# Stepwise mutation of a minibinder against a HicA toxin

The target was a bacterial HicA family toxin from a type II toxin-antitoxin system, and the binder was an 84-residue minibinder.

Target sequence: MTGMPVITSKIMIEFLSSLGFKQKRHKGSHKFFRHPDGRTTTVPDHKGEDLGRGITNKILKDAEVTINDFINWR

Starting binder sequence: GVSVEKVIRVLESEDPDVEMDEPIEDPKLAEEIIKELIKKYRAIVYEMGDFFYLKIKYGNNRLFLLKWDGKYVILVVNDNDDDQ

Modelled complex:
């Protein structure tokens, strides 16, 4: 395996918060996030689990940022 | 369980307490739901390998459907800013 970064739900939530997203009411297996400008996304509510590429990329696309934005934020 | 009719009913519901967060255990059913949703609504679709993601905005409701690790999950939530 290549040395891809481990991105957990907790880390992604911190990143979304840094962008101005706020968690709306949470129900079920996913947390729902909304930015004041109307952008929305969900994050799996799985503590300590690696999100994986698919979930990570869809969250970044929903947030209209890049993986480089995330890396530079860390 | 989940059905095409239930998904549409929940997505178009005006009741903010009517929501959905469920797995779709039958892949054939998931694909039928996806086809109907794309046909009926303006959906944003993202695919990467075997990952699939579909997003719909309908009034104050938001639908998210994703295929992850061979499994489908559908989420319909109300995006009503009534916490103020």
């Amino acid at each position: 395996m290549t040395g891809m970064p481990v991105i957990t739900s907790k880390i992604m939530i911190e990143f979304l918060s840094s962008l101005g997203f706020k968690q709306k009411r949470h129900k079920g297996s996913h947390k729902f996030f909304r930015h004041p400008d109307g952008r929305t996304t969900t994050v799996p509510d799985h503590k300590g689990e690696d999100l994986g590429r698919g979930i990570t990329n869809k969250i970044l696309k929903d947030a209209e940022v890049t993986i480089n934005d995330f890396i530079n934020w860390r | 369980g989940v059905s095409v009719e239930k998904v549409i009913r929940v997505l178009e519901s005006e009741d903010p307490d009517v929501e959905m967060d469920e797995p779709i255990e039958d892949p054939k059913l998931a694909e039928e739901i996806i086809k109907e949703l794309i046909k009926k609504y303006r959906a944003i679709v993202y695919e990467m390998g075997d990952f699939f993601y579909l997003k719909i905005k309908y009034g104050n409701n938001r639908l998210f459907l994703l295929k992850w690790d061979g499994k489908y999950v559908i989420l319909v939530v109300n995006d009503n800013d009534d916490d103020q």

The site spanned the target's strands (H30, F32, R34, T40, T42, P44), a helix (G54, I55, K58, K61, D62) and nearby loops, including the stretch from K24 to S29. The binder met this surface mainly with its own strands.

All structures and binding effects described here are computed predictions, not measurements. Each design was built on the current lead, initially the starting binder, and compared with it.

## F51Y

F51Y was predicted to diminish binding. On the binder's third strand, F51 had rested against G54, I55 and K58 of the target helix. The tyrosine design could not be placed reliably, but its added hydroxyl may have suited this largely nonpolar contact poorly.

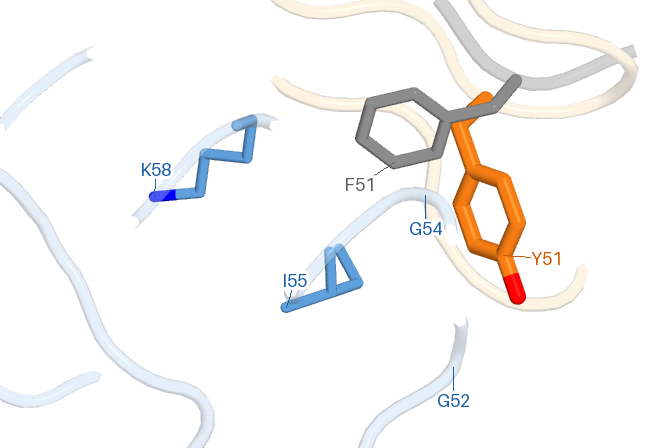
F51Y, with the old side chain in gray, the new one in orange, and target G52, G54, I55 and K58 in blue. Only one of the repeated predictions is pictured each time, with dashes for its possible hydrogen bonds; a bond that most other predictions lack is treated as absent in the text.

## D21S

D21S was inferior by the score. From the binder's first strand, D21 had lain against target G28 and S29, hydrogen bonding to the side chain and backbone of S29. The new binding geometry was uncertain, though serine may have been too short to maintain those bonds.

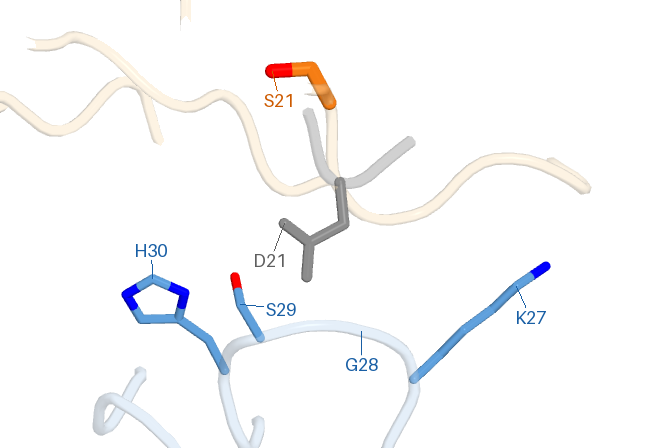
D21S, overlaid on the lead's pose, beside target K27, G28, S29 and H30.

## Y53M/D83Q

Predicted affinity decreased with Y53M/D83Q. Binder Y53, on the third strand, had leaned on target K58 and D62 and hydrogen bonded to D62, while the binder's loop residue D83 had no lasting contact. Loss of the tyrosine hydroxyl was a plausible cause, but the mutations were not separated and gave no dependable model.

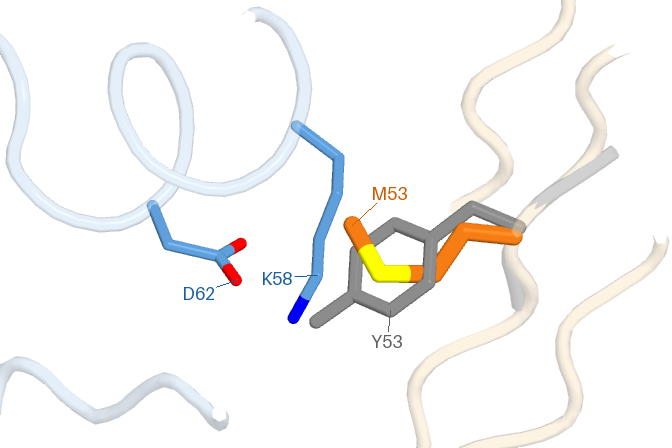
Y53M, overlaid on the lead's pose, with target K58 and D62.

## F51H

F51H was expected to hurt. Histidine kept a ring at the position facing target G54, I55 and K58, although its contacts were unresolved. Like tyrosine, it is more polar than phenylalanine, which suggested that this patch preferred a nonpolar partner.

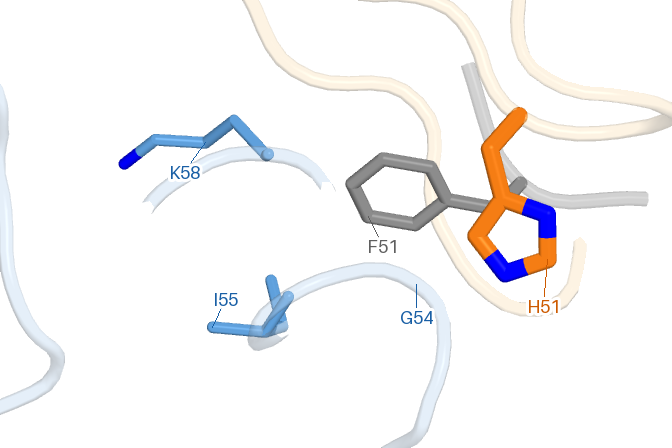
F51H near target G54, I55 and K58.

## R62W/F64Y

R62W/F64Y was predicted to boost binding and became the current lead. Both positions lay on the binder's fourth strand. W62 retained the arginine's contact with target F32 and also reached T40, while Y64 stayed against target F32 and T42 and added a hydrogen bond to T40. A broad indole could suit the aromatic F32, but this design alone could not credit either mutation.

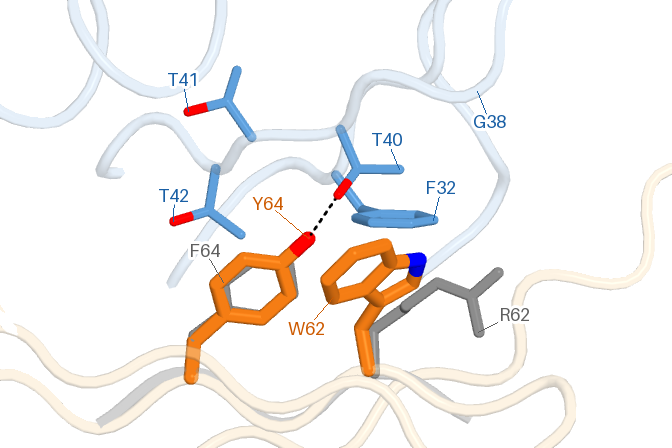
R62W/F64Y with target F32, G38, T40, T41 and T42.

## K55R

With K55R, predicted affinity decreased. Binder K55, on the third strand, had hydrogen bonded to the backbone and side chain of target T40 and formed a salt bridge with target D62. Arginine kept the charge but gave no trustworthy pose, perhaps because its wider tip fitted poorly between those partners.

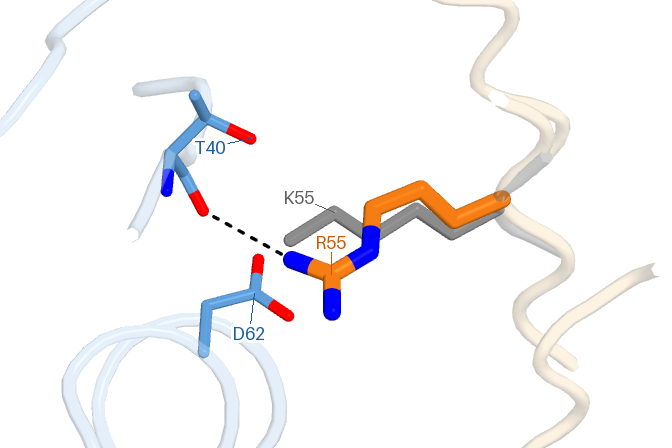
K55R beside target T40 and D62.

## F51I

F51I was far inferior by the score. No reliable arrangement emerged to replace the phenylalanine's packing against target G54, I55 and K58. Isoleucine is nonpolar but shorter and branched, so the helix seemed to need a flat ring as well as hydrophobicity.

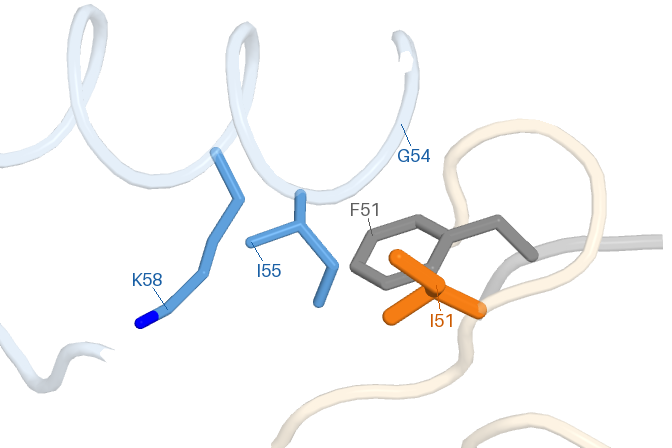
F51I with target G54, I55 and K58.

## N80E

N80E was expected to hurt binding. Neither the lead's asparagine nor the new glutamate held a steady contact with the target from this binder loop, so the contacts did not explain the result.

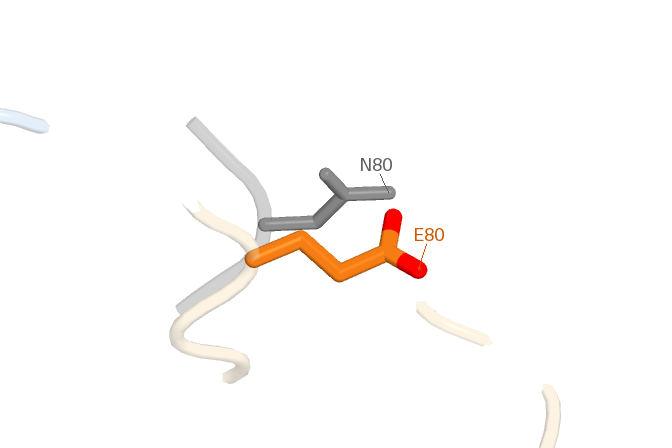
N80E, with no target residue near enough to be drawn.

## Y46I

Y46I was superior by the score and joined R62W/F64Y in the current lead. On the binder's second strand, Y46 had touched target K61 in the preceding lead, whereas I46 lay against both K58 and K61. Binder K55 also gained packing against target D62. The compact isoleucine may have nestled better against the hydrocarbon stems of the target lysines.

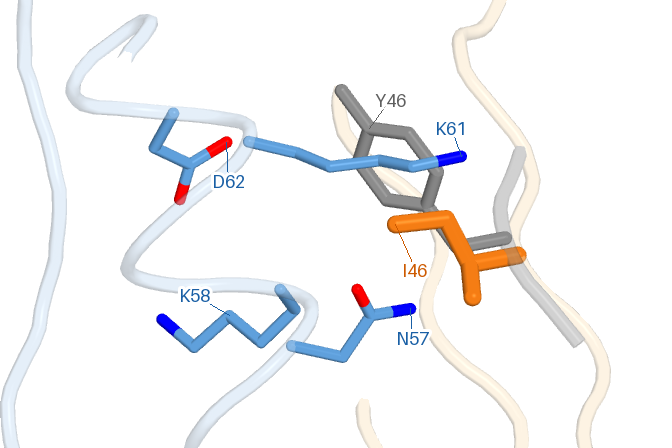
Y46I alongside target N57, K58, K61 and D62.

## D21E/Y64R

Predicted affinity decreased sharply with D21E/Y64R, and the binder's placement became uncertain. Binder D21 had hydrogen bonded to target H26 and S29, while Y64 had covered target F32 and T42 and bonded to T40. Glutamate may have overreached the loop, and arginine put a charge where a ring had packed, but either could have caused the loss.

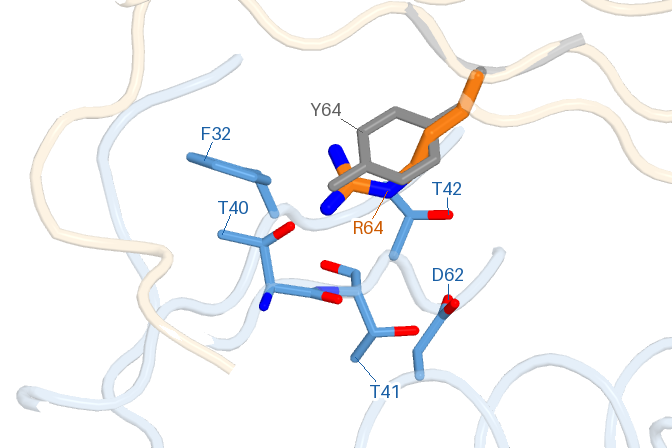
Y64R, overlaid on the lead's pose, near target F32, T40, T42 and D62.

## K55S

K55S was predicted to diminish binding greatly. No convincing complex was obtained, but serine lacks both the reach and the charge with which lysine had linked target T40 and D62.

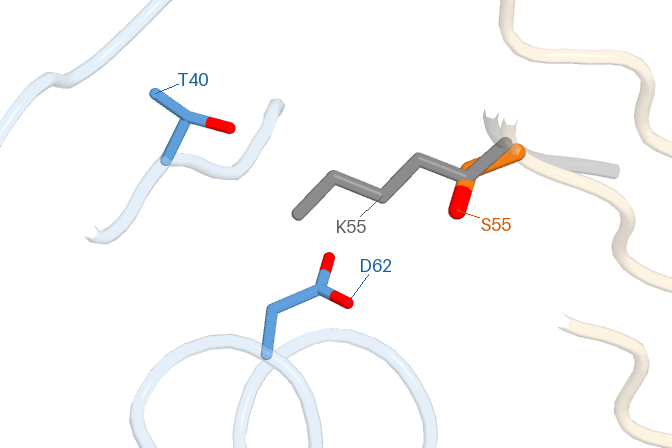
K55S with target T40 and D62.

## M20Q

M20Q was inferior by the score. On the binder's first strand, M20 had only grazed target H26, and glutamine made no persistent contact. So small a change at the interface offered little explanation.

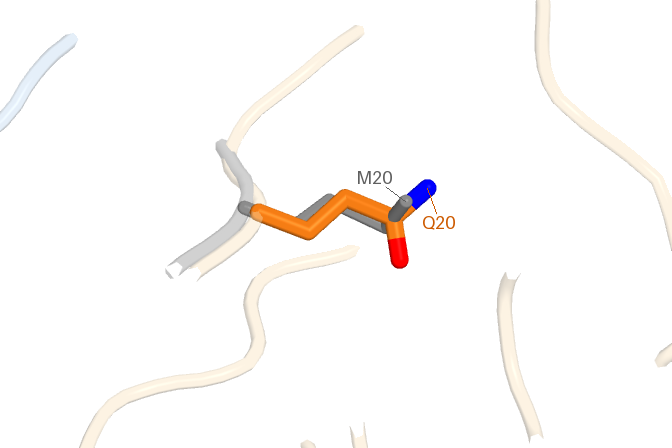
M20Q, with no target residue within drawing distance.

## K55Q

K55Q was expected to hurt considerably, and its contacts could not be established. Glutamine could in principle hydrogen bond to target T40, but could not replace the salt bridge to D62. Together with arginine and serine, it suggested that positive charge mattered most here, with lysine's shape also contributing.

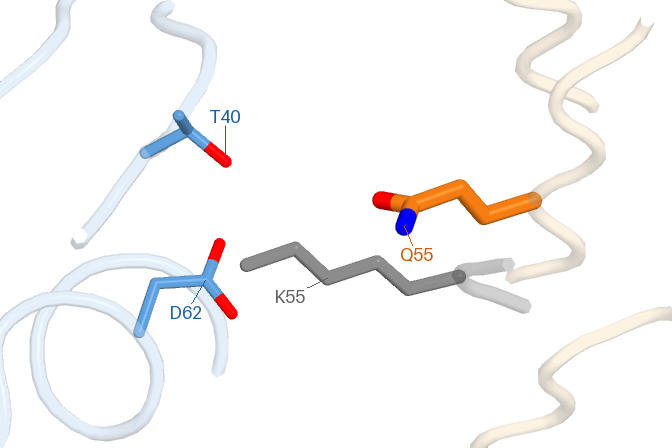
K55Q near target T40 and D62.

## L66E

L66E was predicted to diminish binding. On the binder's fourth strand, L66 had lightly brushed target H30, I55 and K58. Glutamate packed against H30, hydrogen bonded to H30 and T42, and formed a salt bridge with K58. These gains may not have repaid the cost of stripping water from a carboxylate.

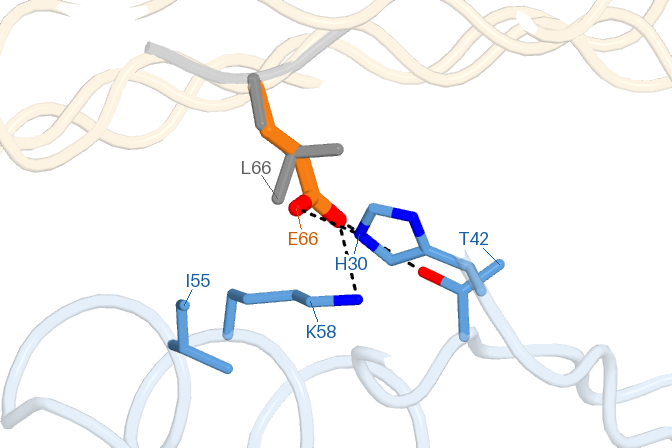
L66E among target H30, T42, I55 and K58.

## W68Y

Predicted affinity decreased with W68Y. From the binder's fourth strand, W68 had spanned target P44, H46 and I55. Tyrosine kept H46 and I55 but traded P44 for H30, while binder M48 gained contact with target G54. The smaller ring probably filled the space beside P44 less well.

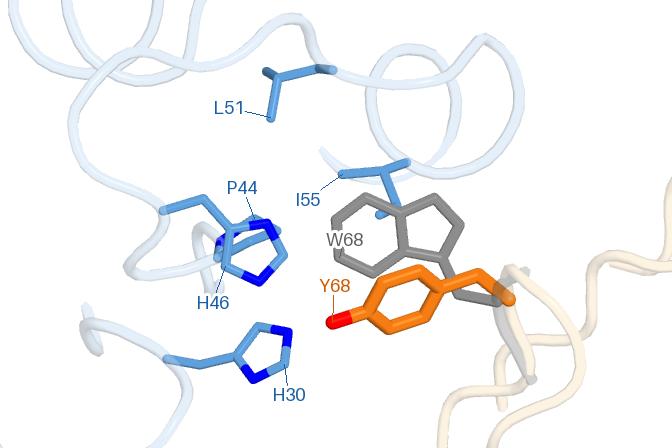
W68Y with target H30, P44, H46, L51 and I55.

## Y64F

Y64F was predicted to boost binding greatly and was carried into the current lead. Restoring the starting phenylalanine preserved packing against target F32 and T42 and removed the hydrogen bond to T40. Burying the hydroxyl had apparently cost more than that bond returned. By inference, R62W had driven the earlier paired gain, although it was never tried alone.

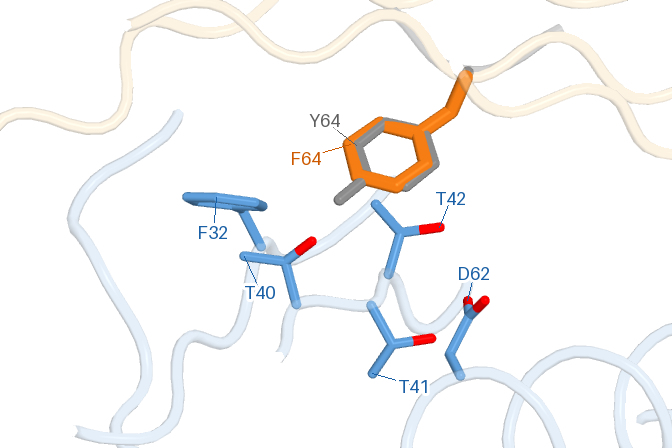
Y64F beside target F32, T40, T42 and D62.

## D69K

D69K left predicted affinity about unchanged and was not kept. In a binder loop, D69 had no stable target partner, whereas lysine formed a salt bridge with target E49. That pairing may have been too exposed to water to add much.

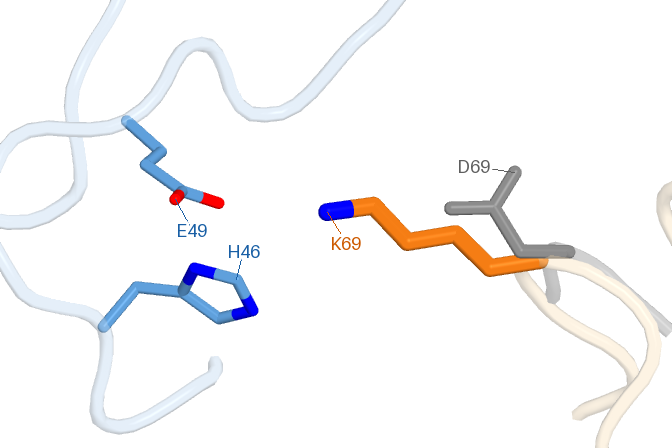
D69K near target H46 and E49.

## The resulting binder

The best design carried Y46I/R62W, with position 64 back at phenylalanine. It was far superior to the start by the score, and its interface was modelled with confidence.

Final binder sequence: GVSVEKVIRVLESEDPDVEMDEPIEDPKLAEEIIKELIKKYRAIVIEMGDFFYLKIKYGNNWLFLLKWDGKYVILVVNDNDDDQ

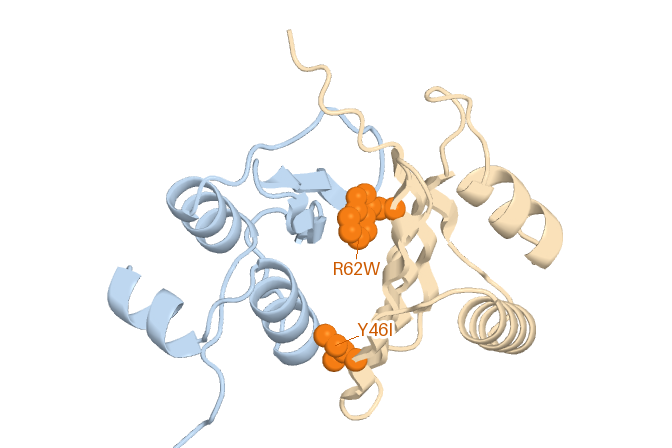
The whole complex, with the target in pale blue, the binder in pale orange, and the Y46I and R62W side chains as orange spheres.

## What this target wants from a binder

The predictions favored a largely nonpolar binder face. Over the target's strands, that meant tryptophan at binder position 62 and phenylalanine at 64, both against target F32, and a large tryptophan at 68 reaching target P44, H46 and I55. Along the target helix, it meant a flat phenylalanine ring at binder position 51 and a compact isoleucine at 46.

The favored polar contacts were specific. Binder K55 linked target T40 and D62, and none of its replacements matched it. A short aspartate at binder position 21 suited the target loop around S29. Binder Y53, bonded to target D62, also seemed worth keeping, though it was changed only as part of a pair.

The predictions argued against polar rings or a branched side chain at binder position 51, a hydroxyl at 64, a carboxylate at 66, a smaller ring at 68 and a neutral residue at 55. An extra hydrogen bond or salt bridge was not enough by itself to raise predicted affinity.